Scientist: A loop on this target carries an aspartate right beside a phenylalanine, a charge next to a greasy ring. The protein is a DUF6265 domain-containing protein from Pseudomonadota, and the design is a 78-residue minibinder.

Target: MRRTLLTLGLLTAAGVSAAPPAASDLAPLAWLAGCWARDGADAGSGEQWSTPAGGTMFGIGRTVKGGRTVGFEFMQLRRQDDGALAFIAWPGGQDRTAFRAIRISAEEARFENLDNDFPQRVIYRRDGDTRLLARIEGAIGDPGKAVDFPMTRVACDTAPLPR

Starting binder: QKKKKISFRFFYPVLEKYIDDESFLEALFKSLYKSNGGDAERVVSNIRQRLKFALDDDLKEQVEKKFERLKEKIKRKQ

Predicted complex (target, then binder):
Amino acid sequence: MRRTLLTLGLLTAAGVSAAPPAASDLAPLAWLAGCWARDGADAGSGEQWSTPAGGTMFGIGRTVKGGRTVGFEFMQLRRQDDGALAFIAWPGGQDRTAFRAIRISAEEARFENLDNDFPQRVIYRRDGDTRLLARIEGAIGDPGKAVDFPMTRVACDTAPLPR
Amino acid sequence: QKKKKISFRFFYPVLEKYIDDESFLEALFKSLYKSNGGDAERVVSNIRQRLKFALDDDLKEQVEKKFERLKEKIKRKQ
Repeated sequence: MRRTLLTLGLLTAAGVSAAPPAASDLAPLAWLAGCWARDGADAGSGEQWSTPAGGTMFGIGRTVKGGRTVGFEFMQLRRQDDGALAFIAWPGGQDRTAFRAIRISAEEARFENLDNDFPQRVIYRRDGDTRLLARIEGAIGDPGKAVDFPMTRVACDTAPLPR
Repeated sequence: QKKKKISFRFFYPVLEKYIDDESFLEALFKSLYKSNGGDAERVVSNIRQRLKFALDDDLKEQVEKKFERLKEKIKRKQ
């Protein structure tokens, strides 16, 4: 059922760009905030996401093997200049790439860039409050290629408050 | 019409999962080759540049060797 309409009855423009789009666009993604350990991977592998603020969420991905970081990525969830919500990936040593949102629900966020050879989709799906499945898919010549990143919520590290 | 961009999103996990899938690696190489204006040396150079951030020496070595072989294979066809 929709409901957004009731809130917007106060004079909303019909266009989505007139609503408070940063907050409403990211509210279904707020569950992603926090720290996630990649299941079955070396300690330190996973993702960390900020809470929504200023129309953005920032993420950091890390892959650890043998006690060493072997890959990292800076990520954003935000509106692009044309108003579309996007997942922006900026992996270490590479140019950033945007994947536009194609489906956002309470349990799944799905982003796509058909101009890439691989991946063409980035998917985040929650399983309750403590598990997530991140997935990239869409293959060079083979749509069946995919990599899954199942993760479990963990406490984030915090620095001690200054005395 | 815009040429398709090649992306290494999630580069290390993809290569780790598919390092032994020769048909996938060849398809990836050919896509990079096309996107680099048919310059196989540039493809290998770009892969090495991205691997500078990898600390997994075994995966790095395997990728470099396989891409060098693919470079030589495509050059023999030219």

How do they meet?

Colleague: That pair is the target's D117 and F118. The binder's opening loop and first two helices lie around it and reach target I140 and K145 through F149. Its third helix and the following loop touch target Q94 and V70. All structures and outcomes here are computed, not measured, so binding is only predicted. Each variant is compared with the template, the best design so far.

Scientist: What does K5R/L55I do?

Colleague: It is predicted to be harmless, with no gain, so the template stays. In the opening loop, position 5 trades a backbone hydrogen bond with target D117 for a salt bridge with D95. Binder residue 55 moves from target R68 and T69 to V70. The exchanges may roughly cancel.

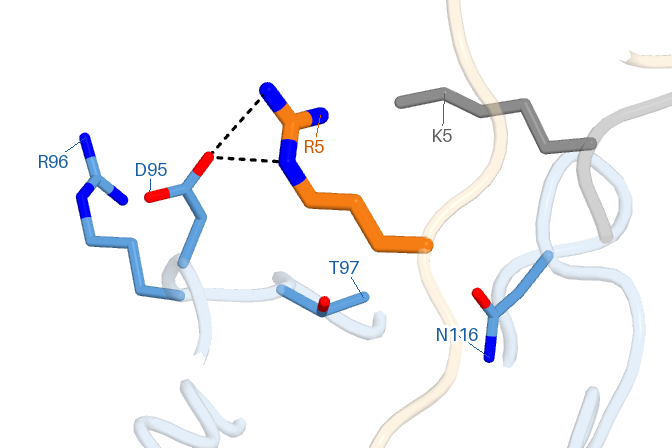
K5R near target D95 and N116, with the old side chain gray, the new one orange and target residues blue. Each close-up shows one of several predicted models, with close polar atoms joined by dashes; the text goes by what most predictions agree on, which may be fewer bonds.

Scientist: And R50E/D56A?

Colleague: The calculation is indifferent, and neither is kept. Binder R50, in the third helix, hydrogen-bonds to target Q94, while D56 leans on target V70. The new residues cannot be placed reliably, but the tie suggests neither original charge is essential.

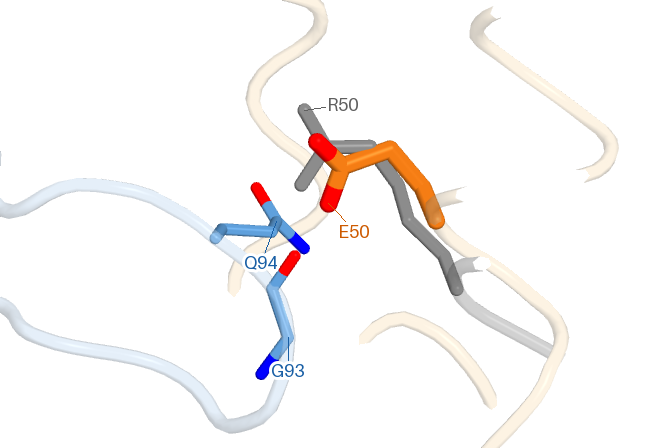
R50E beside target G93 and Q94.

Scientist: How about F10N/R50I?

Colleague: That comes out behind in the prediction. It removes the opening loop's ring contact with target F149 and the arginine's hydrogen bond to target Q94. The variant's pose is uncertain, and either mutation could be responsible.

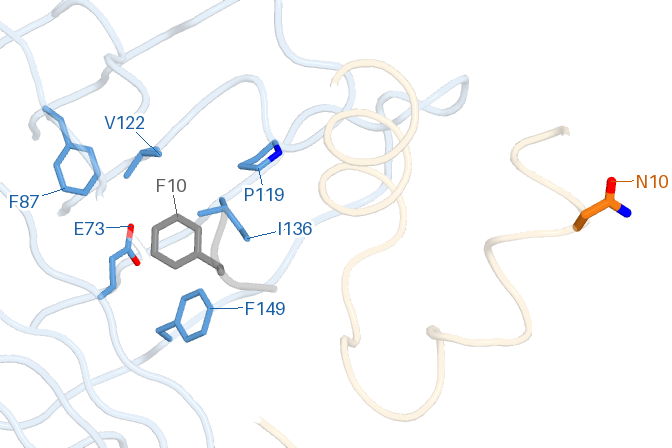
F10N near target I136 and F149, laid onto the earlier pose.

Scientist: What about Y18N/L55F?

Colleague: It comes out level, leaving the template unchanged. Binder Y18, in the first helix, lies against target K145 and hydrogen-bonds to the A146 backbone, whereas asparagine only bonds to K145. Binder F55 gains side-chain and backbone contact with target V70, and D56 pairs with target K65, perhaps compensating.

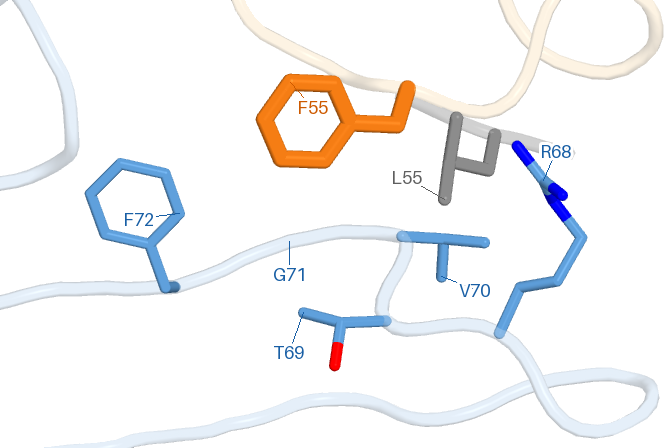
L55F alongside target R68, T69 and V70.

Scientist: And R50L/F53L?

Colleague: This is a better predicted binder and becomes the template. L50 still rests against target Q94, without the hydrogen bond. Residue 53 leaves target G92 and G93 for F72, whose ring plausibly offers more nonpolar surface than glycines can. Binder L32 and S35 also reach target D117. The two mutations share the credit.

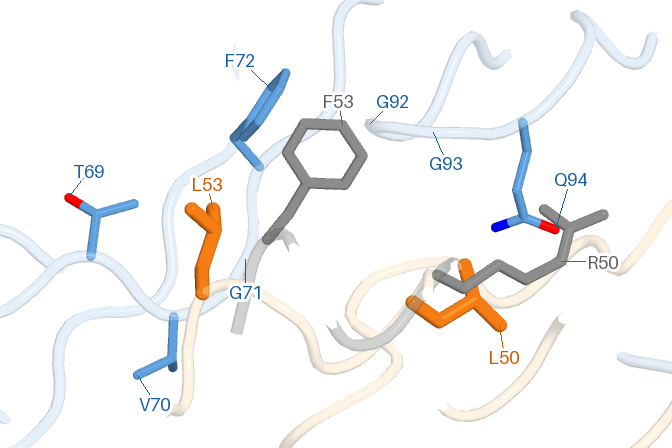
F53L and R50L with target F72, G92, G93 and Q94.

Scientist: What happens with F10Y/D21Q?

Colleague: The calculation disfavors it. Y10 keeps the contact with target F149 and hydrogen-bonds to E47. However, binder D21's salt bridge with target K145 becomes a neutral hydrogen bond. Losing that charge pair may outweigh the added bond, though the hydroxyl could itself be costly.

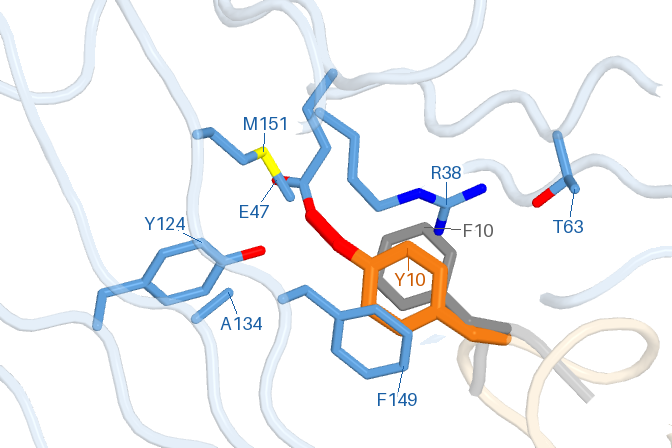
F10Y among target R38, E47 and F149.

Scientist: And F24I/L50I?

Colleague: The pair is predicted to be harmful. Binder F24, in the second helix, touches target F118 and K145, and L50 touches Q94. There is no dependable pose for the isoleucines. Their branching near the backbone might fit these helical sites less well.

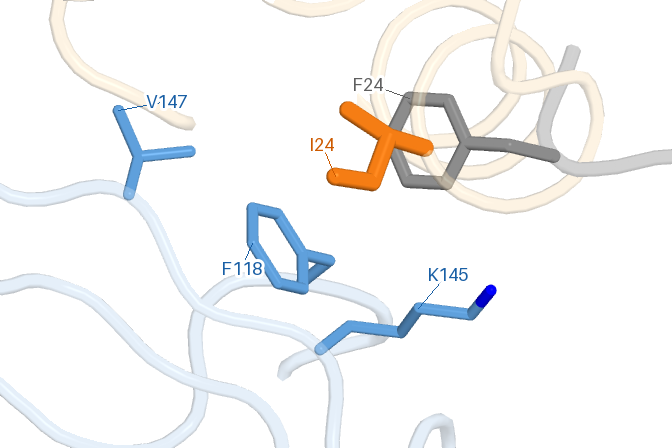
F24I near target F118, K145 and V147.

Scientist: What of S7N/F24Y?

Colleague: It falls behind in the prediction. Binder S7, in the opening loop, hydrogen-bonds to target T97 and N116, where a longer side chain might not fit. Tyrosine adds a polar group to the ring that meets target F118. With the new geometry unresolved, both explanations are guesses.

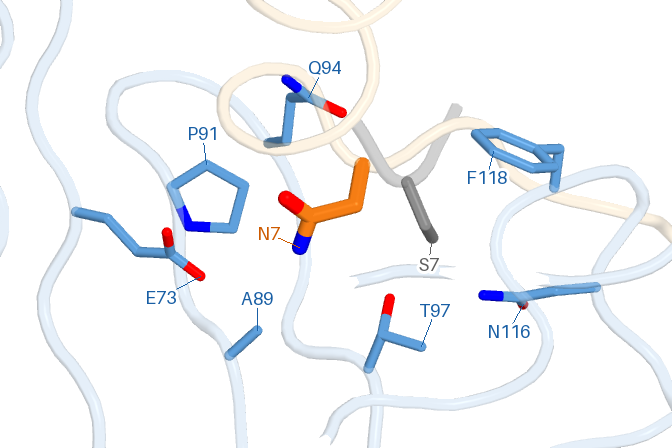
S7N near target Q94, T97 and N116.

Scientist: How does P13L/Y18R fare?

Colleague: It makes a poorer predicted binder. Both positions are in the first helix, where P13 sits against target T63 and F149, and Y18 against K145 and A146. The replacements' positions are unclear, though arginine could be repelled by that target lysine.

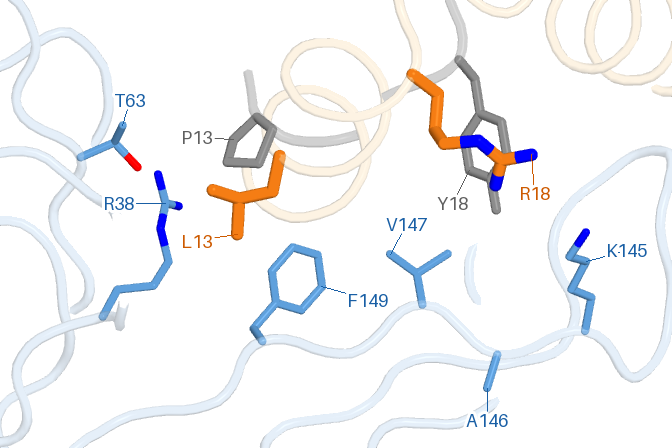
Y18R and P13L with target T63, K145, A146 and F149.

Scientist: And F8L/L53G?

Colleague: That is disfavored too. Binder F8 rests on target F118, while leucine only grazes Q94. Glycine at 53 gives up target F72 and finds no lasting partner. Uncovering these target rings probably accounts for the decline.

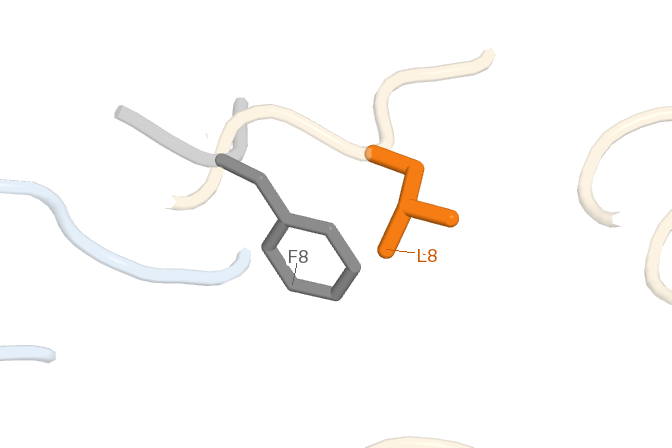
F8L, with no target residue close enough to be drawn.

Scientist: What does F24W/L50Y bring?

Colleague: The prediction puts it behind the template. W24 retains target K145 but loses F118, and Y50 simply stays against Q94. Binder S7 also loses its bonds to target Q94 and T97. The larger rings may disturb the fit without adding useful contact.

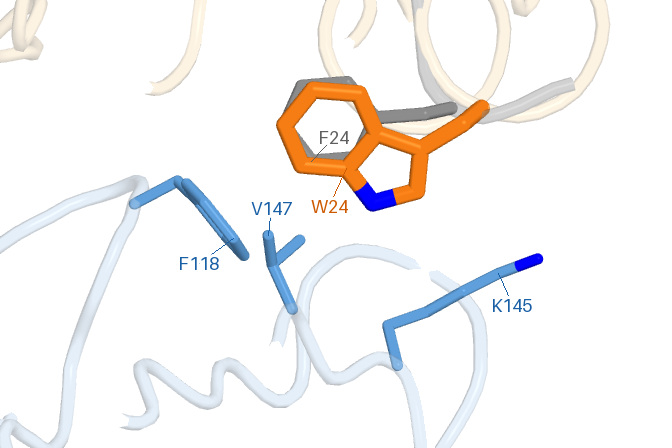
F24W beside target F118, K145 and V147.

Scientist: And L32F/L55K?

Colleague: It comes out far ahead in the prediction and is the new template. F32, in the second helix, lies against target D117 as leucine does, while K55 only brushes target R68. Those contacts hardly explain such a gain. Binder S7, however, gains backbone hydrogen bonds with target D117 and F118, so the pair may seat the opening loop better.

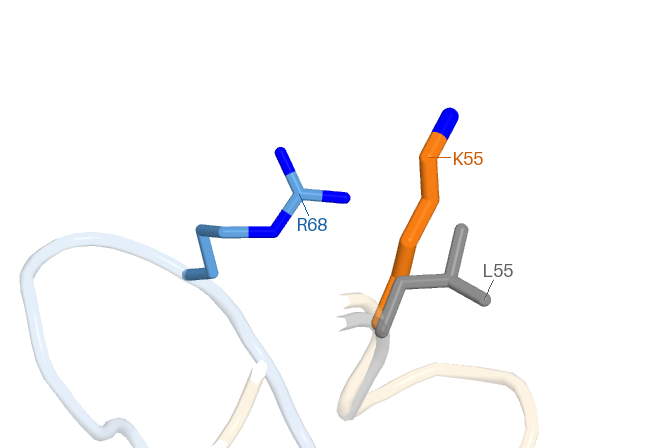
L55K near target R68.

Scientist: What about S7V/Y18W?

Colleague: The calculation strongly disfavors it. Valine touches target P91, D95 and T97, but has no hydroxyl for serine's bonds to T97 and N116. The backbone bonds from binder S7 and R9 to target F118 disappear. W18 shifts from target K145 and A146 to V147. Nonpolar contact seems a poor substitute for these hydrogen bonds.

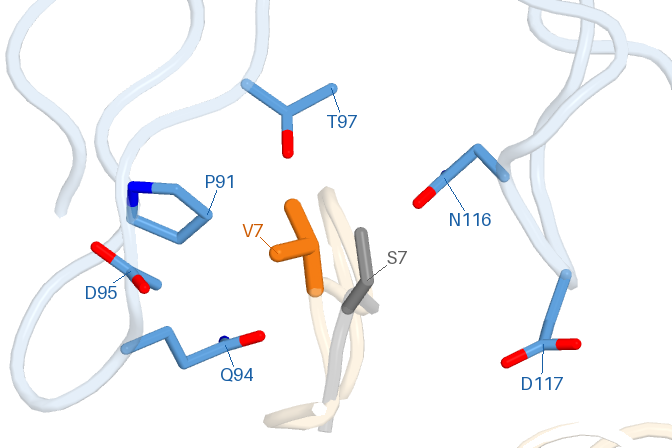
S7V among target P91, D95, T97 and N116.

Scientist: And Y18N/A54S?

Colleague: This is a much poorer predicted binder. N18 gives up target K145 and A146 and only skims V147, while S54 loosens alanine's contact with target V70. Binder S7 loses its bonds to target N116, D117 and F118. Y18N is tolerated alongside L55F on the starting design, so its cost may depend on context, or A54S may be responsible.

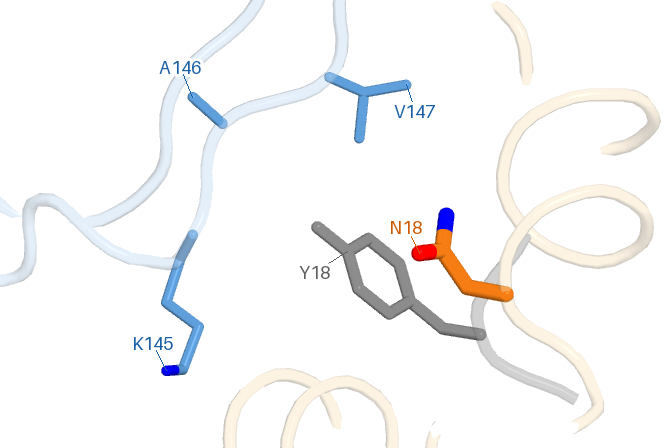
Y18N beside target K145, A146 and V147.

Scientist: How about F24M/S35Y?

Colleague: It lands far behind in the prediction. M24 keeps target F118 and K145 but loses I140. Tyrosine at 35, in the second helix, forfeits serine's hydrogen bond to target D117 and makes no stable contact. The pose moves and binder S7 loses bonds too, suggesting a disturbed fit around that target loop.

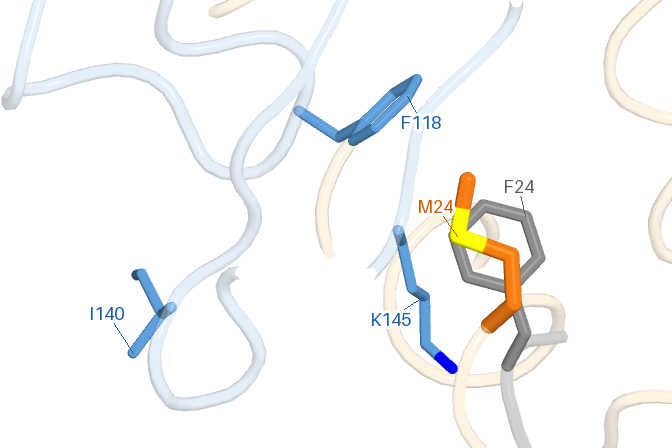
F24M near target F118, I140 and K145.

Scientist: And F8M/F10N?

Colleague: It is predicted to be helpful and becomes the template. M8 preserves the contact with target F118 and the backbone bond to Q94, and N10 still touches target I136 and F149. Binder S7 adds backbone bonds with target N116 and D117, perhaps because slimmer neighbors let the loop settle. F10N comes out behind when paired with R50I on the starting design, so asparagine is not necessarily a gain by itself.

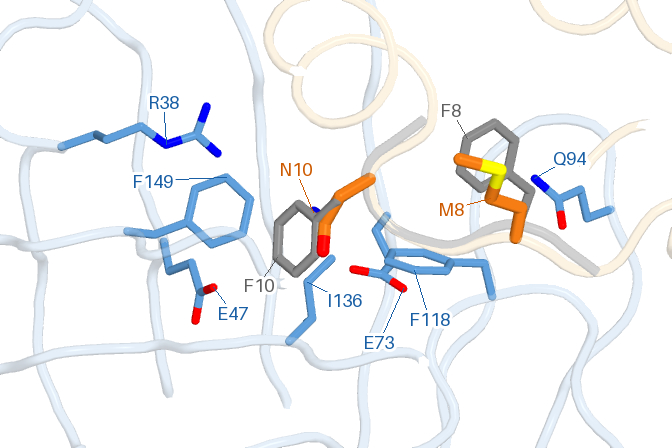
F10N and F8M with target Q94, F118, I136 and F149.

Scientist: Which design is best overall?

Colleague: That one, carrying F8M/F10N/L32F/R50L/F53L/L55K. It is a far better predicted binder than the start, and its interface is modelled with confidence.

Final binder: QKKKKISMRNFYPVLEKYIDDESFLEALFKSFYKSNGGDAERVVSNIRQLLKLAKDDDLKEQVEKKFERLKEKIKRKQ

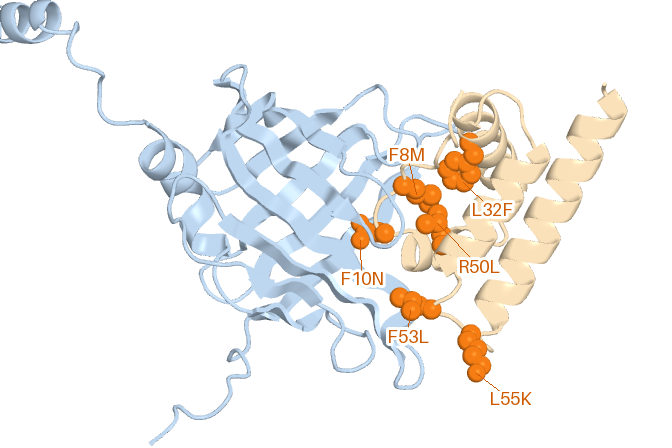
The final complex, target pale blue and binder pale orange, with side chains that differ from the start as orange spheres.

Scientist: So what does this target want from a binder?

Colleague: The predictions favor a binder loop hydrogen-bonded along target N116, D117 and F118. That means a small serine at 7, methionine or phenylalanine at 8 to cover F118, and R9 pairing with target E73. Position 10 meets target I136 and F149 without needing a ring. From the second helix, S31 and S35 offer hydroxyls to target D117, with F32 alongside, while F24 spans target F118, I140 and K145.

Farther out, they favor binder Y18 against target K145 and A146, with acidic E16 and D21 facing target K65 and K145. Leucines at 50 and 53 suit target Q94 and F72, and A54 suits V70. Position 55 accepts varied side chains.

The calculation disfavors variants that replace S7 or F24, put isoleucine or tyrosine at 50, strip the side chain from 53, enlarge S35 or neutralize D21. Because every mutation comes paired with another, these are leanings rather than verdicts on single residues.